# A nanobody interface on a Clostridioides cupin domain

The starting design was a 118-residue nanobody (VHH) that rested all three of its CDR loops against a cupin domain-containing protein from unclassified Clostridioides. All structures and binding outcomes described here were computed, not measured.

Target sequence, possibly a single domain of the protein: MVEQIFKLSVPNNERIVKKVISHEDFSYLQIVLNKGDKLAKYLSNANTYITVVRGTLSICLGKQEIHQYNAGILLKIPINTKIDVKNLHDDVLELIVIKVPVS

Starting nanobody: EVQLVESGGGLVQPGGSLRLSCTASGMTIDSYTMGWYRQAPGNQRELAATIHVLWGTNYADSVKGRFTISRDKNTVYLQMNSLKPEDTAVYYCHLDGGRVSGGDSDYWGQGTQVTVSS

Computed backbone of the complex, before any changes:
């Protein structure tokens, strides 16, 4: 087969942080957060693309106020941005995160 | 019950090396951010190194190039090279529990003493 196949985890009420593809040119990650889950704050070292697959993303970027994004939204976040990700809603939050290293 | 157990501290001469270990029990740590903090006598506890679940490692300026944090299964390591007297402190393992509410989301080890002296 000419295609290479990767499988995402099926959300099952557990927190998931899975490195689906880890490559020198980019990383592809699946994140599943339940109500009240968060990721530790981080200062990005790569261009970051976050797709909201399901649920509602609550996110603070840099010095901005918290913003909320529903499923179907894609965020592009530049390098050197402080990122604070939470699920403050009842529904499960599923994200696809792509990181593109600089140079 | 979640427990973090540190080991590997001790007495070492300036310029020496130590490797700290922190093993977690009661949970799997592969989806969480962990780190090492240190507290010298009379000072506040300060960050030395973190290993973020998504974004990799980060270090305090005072230890960059000398310390390396790494993770293998349920154990987090801190390799400390070129140790200085200023590195003398109790080193604490930390796990960010990944919760916004509902009590304490942070877990701490009991600490391991590192002493750098002639």
């Amino acid at each position: 087969m000419v295609e290479q196949i990767f499988k995402l985890s099926v959300p099952n009420n557990e927190r998931i942080v899975k490195k689906v593809i880890s490559h020198e040119d980019f990383s592809y990650l699946q994140i599943v957060l339940n109500k009240g889950d968060k990721l530790a704050k981080y200062l990005s070292n790569a261009n970051t693309y976050i797709t909201v697959v399901r649920g509602t993303l609550s996110i603070c970027l840099g010095k901005q106020e918290i913003h909320q994004y529903n499923a179907g939204i894609l965020l592009k976040i530049p390098i050197n941005t402080k990122i604070d990700v939470k699920n403050l809603h009842d529904d499960v939050l599923e994200l696809i995160v792509i990181k593109v290293p600089v140079s | 019950e979640v427990q973090l157990v540190e080991s590997g501290g001790g007495l070492v001469q300036p310029g020496g090396s130590l490797r700290l270990s922190c093993t977690a029990s009661g949970m799997t740590i592969d989806s969480y951010t962990m780190g090492w903090y240190r507290q010298a006598p009379g000072n506040q506890r300060e960050l030395a190194a973190t290993i973020h679940v998504l974004w990799g490692t980060n270090y305090a300026d005072s230890v960059k190039g000398r310390f390396t944090i790494s993770r293998d299964k349920n154990t987090v390591y801190l390799q400390m090279n070129s140790l200085k007297p200023e590195d003398t402190a109790v080193y604490y393992c930390h796990l960010d529990g990944g919760r916004v509410s509902g009590g304490d989301s942070d877990y701490w080890g009991q600490g391991t003493q590192v002493t750098v002296s002639s």

Residues are numbered sequentially along each chain, not by an antibody scheme. In CDR1, Ser31 and Tyr32 lay against the target's Arg15. In CDR2, His52 hydrogen-bonded to the backbone of the target's Ala40, while Val53, Leu54 and Trp55 covered a largely hydrophobic surface that included its Val17, Leu29, Ile31 and Tyr42. CDR3 followed the target loop from Lys35 to Lys38, using backbone hydrogen bonds and salt bridges. Each variant was built on, and compared with, the best design up to that point, called the current lead.

## CDR1 and its neighbours in CDR2

Serine in place of Asp30, in CDR1, was predicted to be tolerated, with no real change in rank. Neither residue kept up a contact with the target, which probably explains why losing the negative charge mattered so little. The starting design remained the current lead.

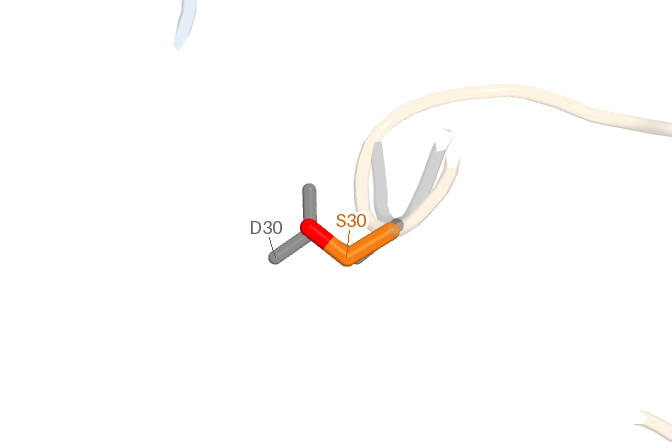
Serine in place of Asp30, with no target residue near enough to draw; close-ups show the old side chain in gray, the new one in orange and target residues in blue. Here and below, any dashes link polar atoms that lie close in one sampled model; the description keeps to bonds found in a majority of the models.

Phenylalanine in place of Ser31 was expected to reduce affinity severely. The serine had fitted against the target's Arg15 and Val17, with its backbone hydrogen-bonded to Arg15, whereas the variant could not be placed reliably on the target. An aromatic ring may simply have been too large for so close an approach.

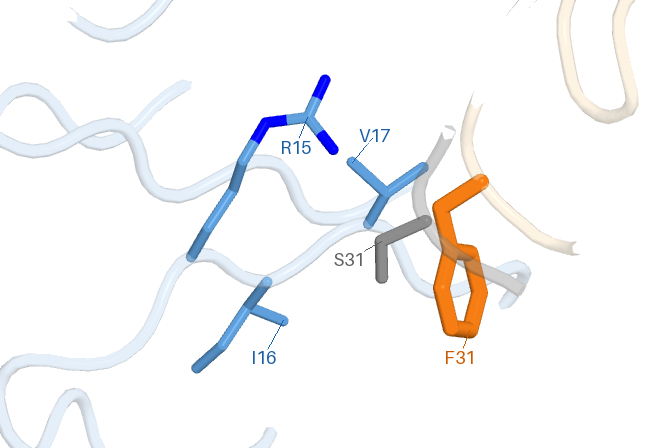
Phenylalanine in place of Ser31, beside the target's Arg15, Ile16 and Val17.

A CDR2 variant with asparagine in place of His52 and lysine in place of Gly56 ranked far lower. His52 had contacted the target's Ala40 and Tyr42 and bonded to the Ala40 backbone, while Gly56 only grazed Tyr42. No dependable model of the new complex emerged. Losing the histidine ring could have been responsible, as could adding positive charge to a lysine-rich site, but the effects could not be separated.

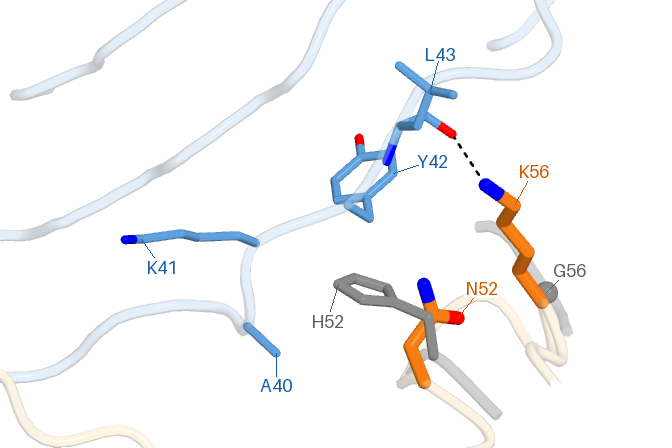
Asparagine in place of His52 and lysine in place of Gly56, with the target's Ala40 to Leu43.

Glutamate in place of Ser31, together with leucine in place of Val53, was expected to hurt. Both original residues had touched the target's Val17, and the variant's position on the target was uncertain. Glutamate might seem a natural partner for the target's Arg15, but both substitutions added bulk beside the same strand. Crowding was a plausible cause, although neither could be blamed individually.

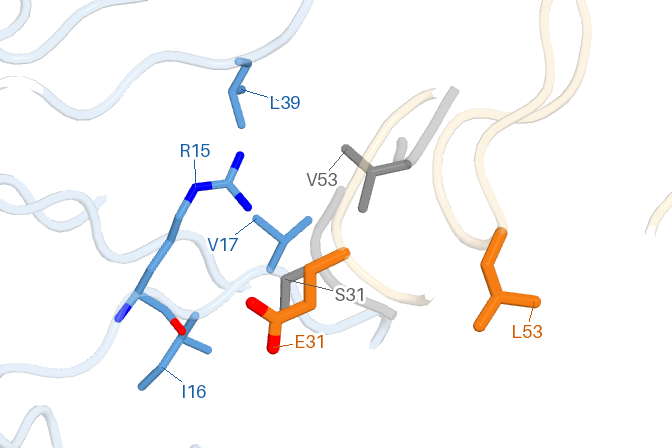
Glutamate in place of Ser31 and leucine in place of Val53, near the target's Arg15, Ile16, Val17 and Leu39.

## The CDR3 loop and the edge of CDR2

Tyrosine in place of Gly98, in CDR3, was predicted to be highly damaging. The glycine had formed a backbone-to-backbone hydrogen bond with the target's Lys38, and the variant had no convincing bound arrangement. Glycine lets main chains approach closely and adopts conformations that other residues resist; either property might have been needed here.

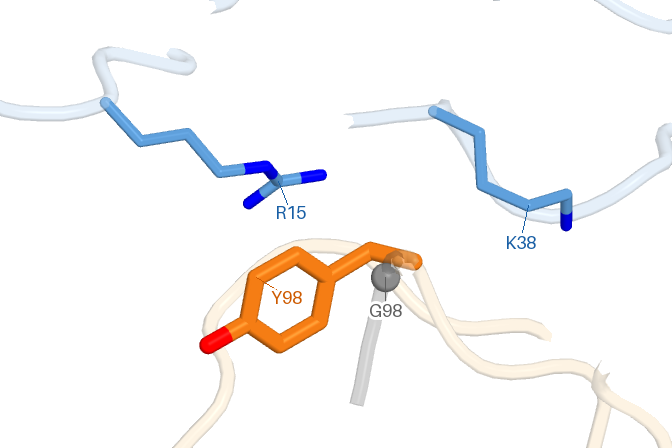
Tyrosine in place of Gly98, near the target's Arg15 and Lys38.

Glutamine in place of Gly56, this time with His52 intact, was expected to enhance affinity. Where glycine had only brushed the target's Tyr42, glutamine reached its Ser44 and Asn45 and hydrogen-bonded to the backbone of Leu43 and Asn45. A long, neutral amide suits exposed main chain because it can both donate and accept hydrogen bonds, which probably accounted for the gain.

The rest of CDR2 adjusted as well. Leu54 gained contact with the target's Tyr42 but lost its backbone bond to Lys99, and Trp55 gave up its contact and backbone bond with Tyr42 while meeting Lys19. This variant became the current lead.

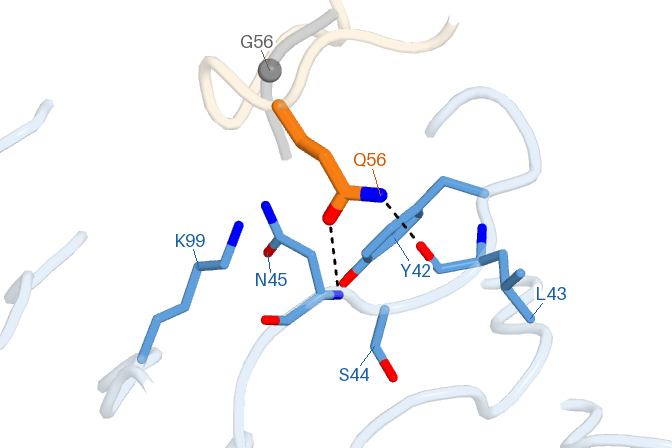
Glutamine in place of Gly56, with the target's Tyr42 to Asn45 and Lys99.

With tyrosine in place of Arg99, in CDR3, the modelled interface deteriorated sharply. The arginine had formed a salt bridge with the target's Asp37, bonded to the backbone of Lys35 and lain against Gly36. The variant could not be positioned with confidence, perhaps because tyrosine offered neither the positive charge nor the flexible reach of arginine.

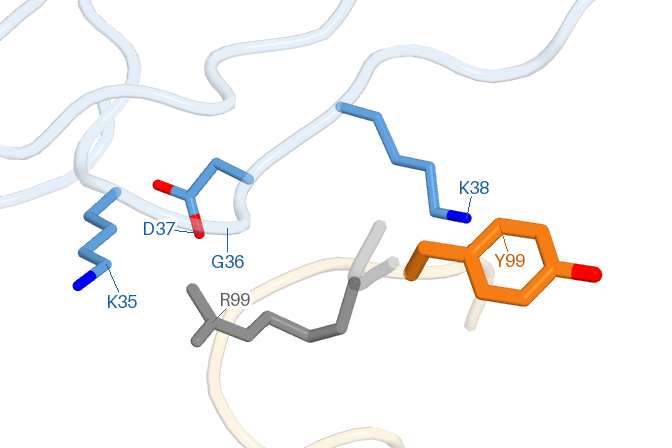
Tyrosine in place of Arg99, beside the target's Lys35 to Lys38.

Serine in place of Gly98 also ranked far below the current lead. In that lead, the glycine backbone bonded to the target's Arg15 as well as Lys38, but the serine variant yielded no trustworthy complex. That so small a side chain fared badly, as tyrosine had, suggested a need for glycine itself.

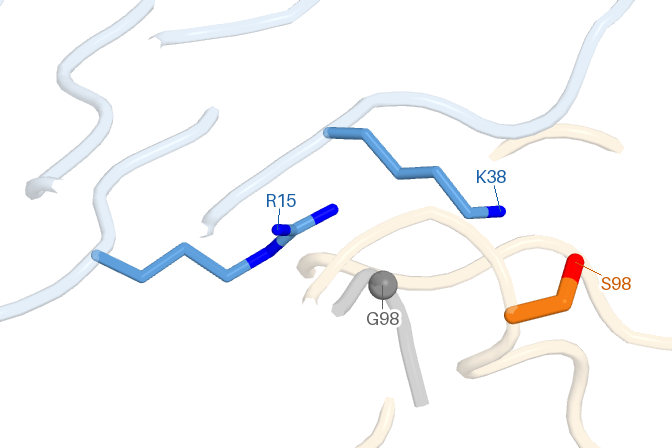
Serine in place of Gly98, laid onto the earlier design's pose, with the target's Arg15 and Lys38.

## CDR1 and CDR2 along the strand bearing Val17

Alanine in place of Val53, in CDR2, was predicted to be advantageous. Valine had touched the target's Val17 and Leu39, whereas alanine touched only Val17. Meanwhile, Leu54 gained contact with the target's Leu29, and Gln56 formed a hydrogen bond to its Lys99. Removing a branched side chain may have let the loop settle, so that its neighbours gained more than this position lost. The alanine joined Gln56 in the current lead.

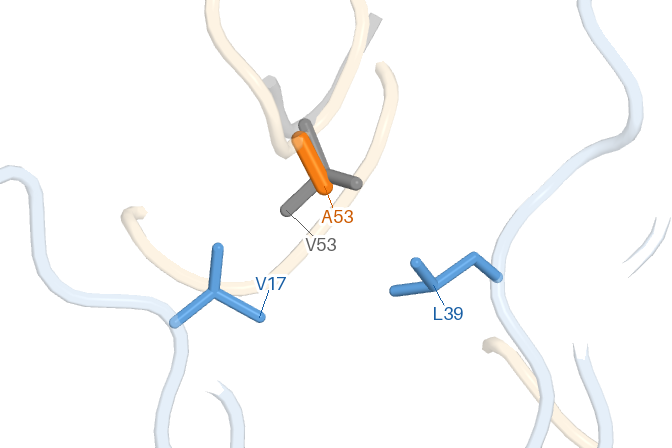
Alanine in place of Val53, near the target's Val17 and Leu39.

Phenylalanine in place of Tyr32, in CDR1, left the predicted affinity about the same. Either ring lay against the target's Arg15, as aromatic rings often do with arginine, so the hydroxyl appeared dispensable. The current lead kept its tyrosine.

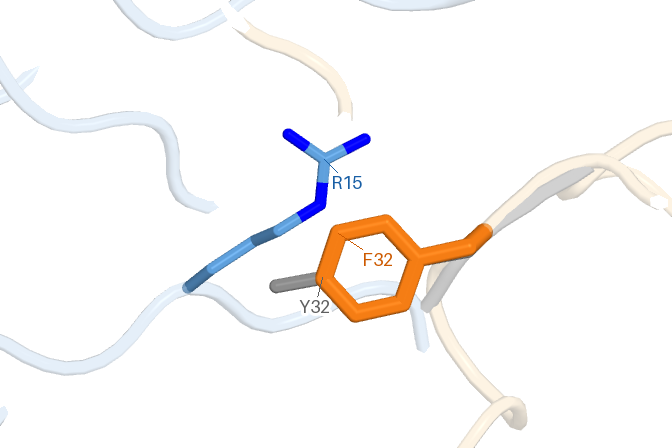
Phenylalanine in place of Tyr32, beside the target's Arg15.

The modelled interface improved with aspartate in place of Trp55, in CDR2, and histidine in place of Asp106, in CDR3. Tryptophan had merely rested against the target's Lys19; aspartate kept that contact and added a salt bridge. The backbones of the binder's Asp30 and Ala53 also gained hydrogen bonds to Lys19, although framework Arg71 now brought a like charge close to it.

Neither residue at binder position 106 had a lasting contact with the target. The new charge pair was therefore the likelier explanation, but no variant tested it alone. Both substitutions passed into the current lead.

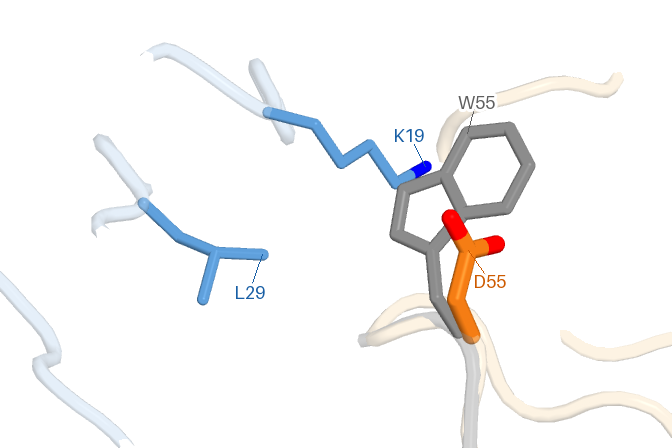
Aspartate in place of Trp55, with the target's Lys19 and Leu29.

Tryptophan in place of Ala53, combined with lysine in place of Gly98, was expected to hurt greatly. Alanine had touched the target's Val17 and bonded through its backbone to Lys19, while glycine had paired with the Lys38 backbone. The variant gave no reliable binding geometry. Because the other replacements of Gly98 had been highly damaging by themselves, this result said little about the tryptophan.

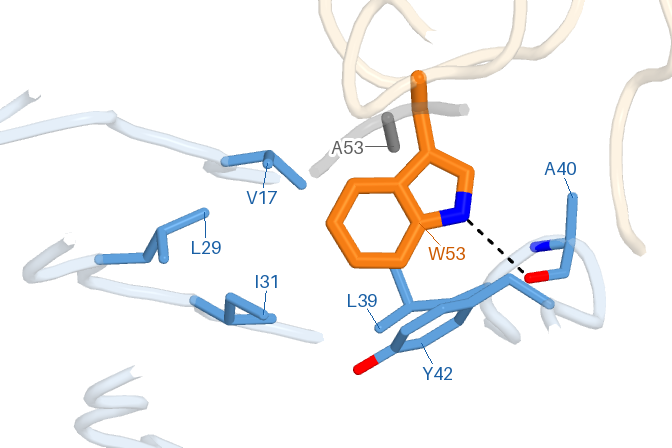
Tryptophan in place of Ala53, among the target's Val17, Leu29, Ile31, Leu39, Ala40 and Tyr42.

Aspartate in place of Ala53 was predicted to be tolerated, ranking about level with the current lead. It kept the backbone bond to the target's Lys19 and exchanged the Val17 contact for a salt bridge with Arg15, contact with Leu39 and a hydrogen bond to the Ala40 backbone. Leu54 also reached the target's Lys99.

However, Ser31 lost its packing against the target's Arg15 and its bond to the Val17 backbone, and Gln56 lost its bond to Lys99. Gains and losses apparently cancelled, showing that this position could hold more than a methyl group, though without net benefit. Alanine was retained.

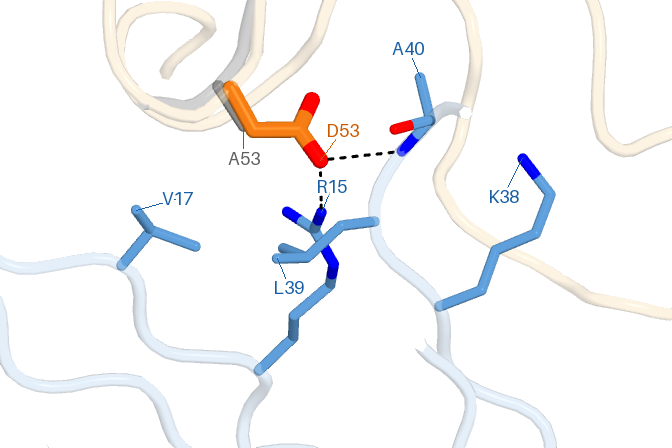
Aspartate in place of Ala53, with the target's Arg15, Val17, Lys38, Leu39 and Ala40.

## Charged and hydrophobic contacts of CDR3 and CDR2

Glutamate in place of Asp96, in CDR3, was expected neither to help nor to hurt. Aspartate had formed a salt bridge with the target's Lys38, whereas the longer glutamate lay against Ala40. Ser31 gained a hydrogen bond to the target's Arg15 but lost one to the Val17 backbone, and Asp30 and Ala53 lost their backbone bonds to Lys19. These contacts did not readily explain the unchanged rank, but the Lys38 salt bridge seemed inessential. Asp96 stayed.

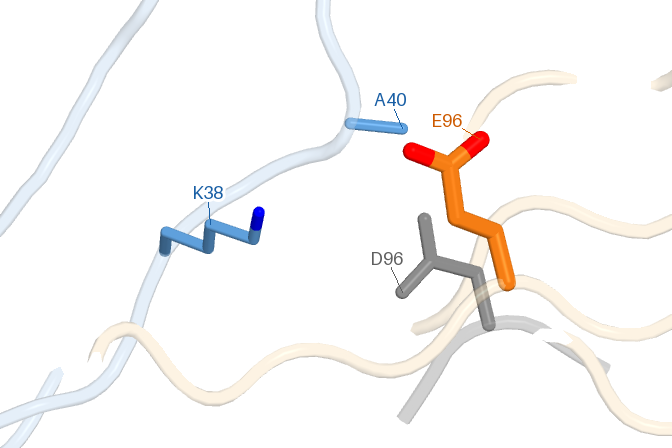
Glutamate in place of Asp96, near the target's Lys38 and Ala40.

Glutamate in place of Arg99 was predicted to be severely damaging. The arginine had engaged the target's Lys35, Gly36 and Asp37, and without it the complex again could not be modelled with any assurance. Glutamate may have repelled Asp37, but neutral tyrosine had also ranked far lower, so loss of the arginine's own interactions was the simpler inference.

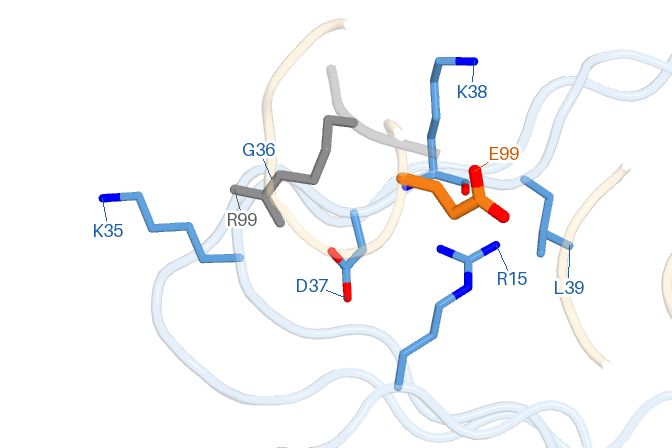
Glutamate in place of Arg99, laid onto the earlier design's pose, with the target's Arg15 and Lys35 to Leu39.

Isoleucine in place of Leu54, in CDR2, ranked higher and became the current lead. Leucine had touched the target's Leu29, Ile31 and Tyr42; isoleucine kept only Leu29 and Tyr42, and Gln56 lost its bond to the Asn45 backbone. The contacts therefore did not explain the gain. Branching nearer the main chain might have suited the loop's shape, but that was conjecture.

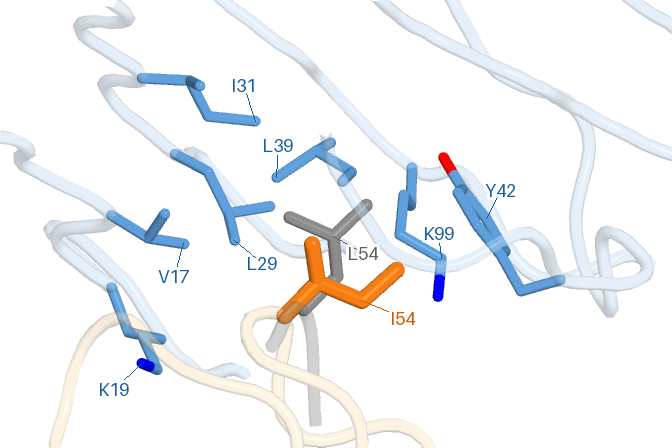
Isoleucine in place of Leu54, with surrounding target residues including Leu29, Ile31 and Tyr42.

## The assembled interface

The best design overall carried Ala53, Ile54, Asp55 and Gln56 in CDR2, along with His106 in CDR3. It ranked far higher than the starting design, and its interface was predicted with confidence.

Its sequence was: EVQLVESGGGLVQPGGSLRLSCTASGMTIDSYTMGWYRQAPGNQRELAATIHAIDQTNYADSVKGRFTISRDKNTVYLQMNSLKPEDTAVYYCHLDGGRVSGGDSHYWGQGTQVTVSS

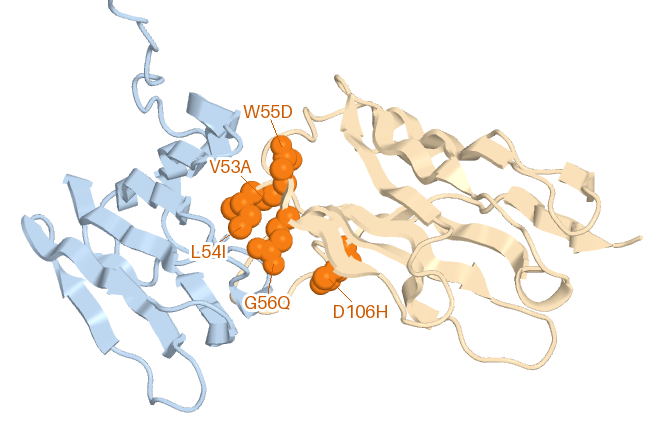
The whole final complex, with the target in pale blue, the binder in pale orange and side chains that differ from the start as orange spheres.

Along the target's Lys35 to Lys38 loop, the predictions favored keeping the binder's Gly98 for close backbone pairing and Arg99 for the charge of Asp37. Val100, never varied, also bonded to this loop and touched the target's Lys86 and Leu88. Beside the target's Arg15 and Val17, they favored a small serine at binder position 31 and accepted either tyrosine or phenylalanine at 32.

In CDR2, the predictions favored alanine at 53, with aspartate about equal, and isoleucine at 54 against the target's Leu29 and Tyr42. They also favored glutamine at 56, reaching its Leu43 backbone and Lys99, and probably aspartate at 55, facing Lys19. His52 remained against the target's Ala40, though its importance was never isolated, and His106 had no demonstrated role. The changes to avoid, by these predictions, were added bulk at binder position 31, a side chain at 98 and loss of the arginine at 99.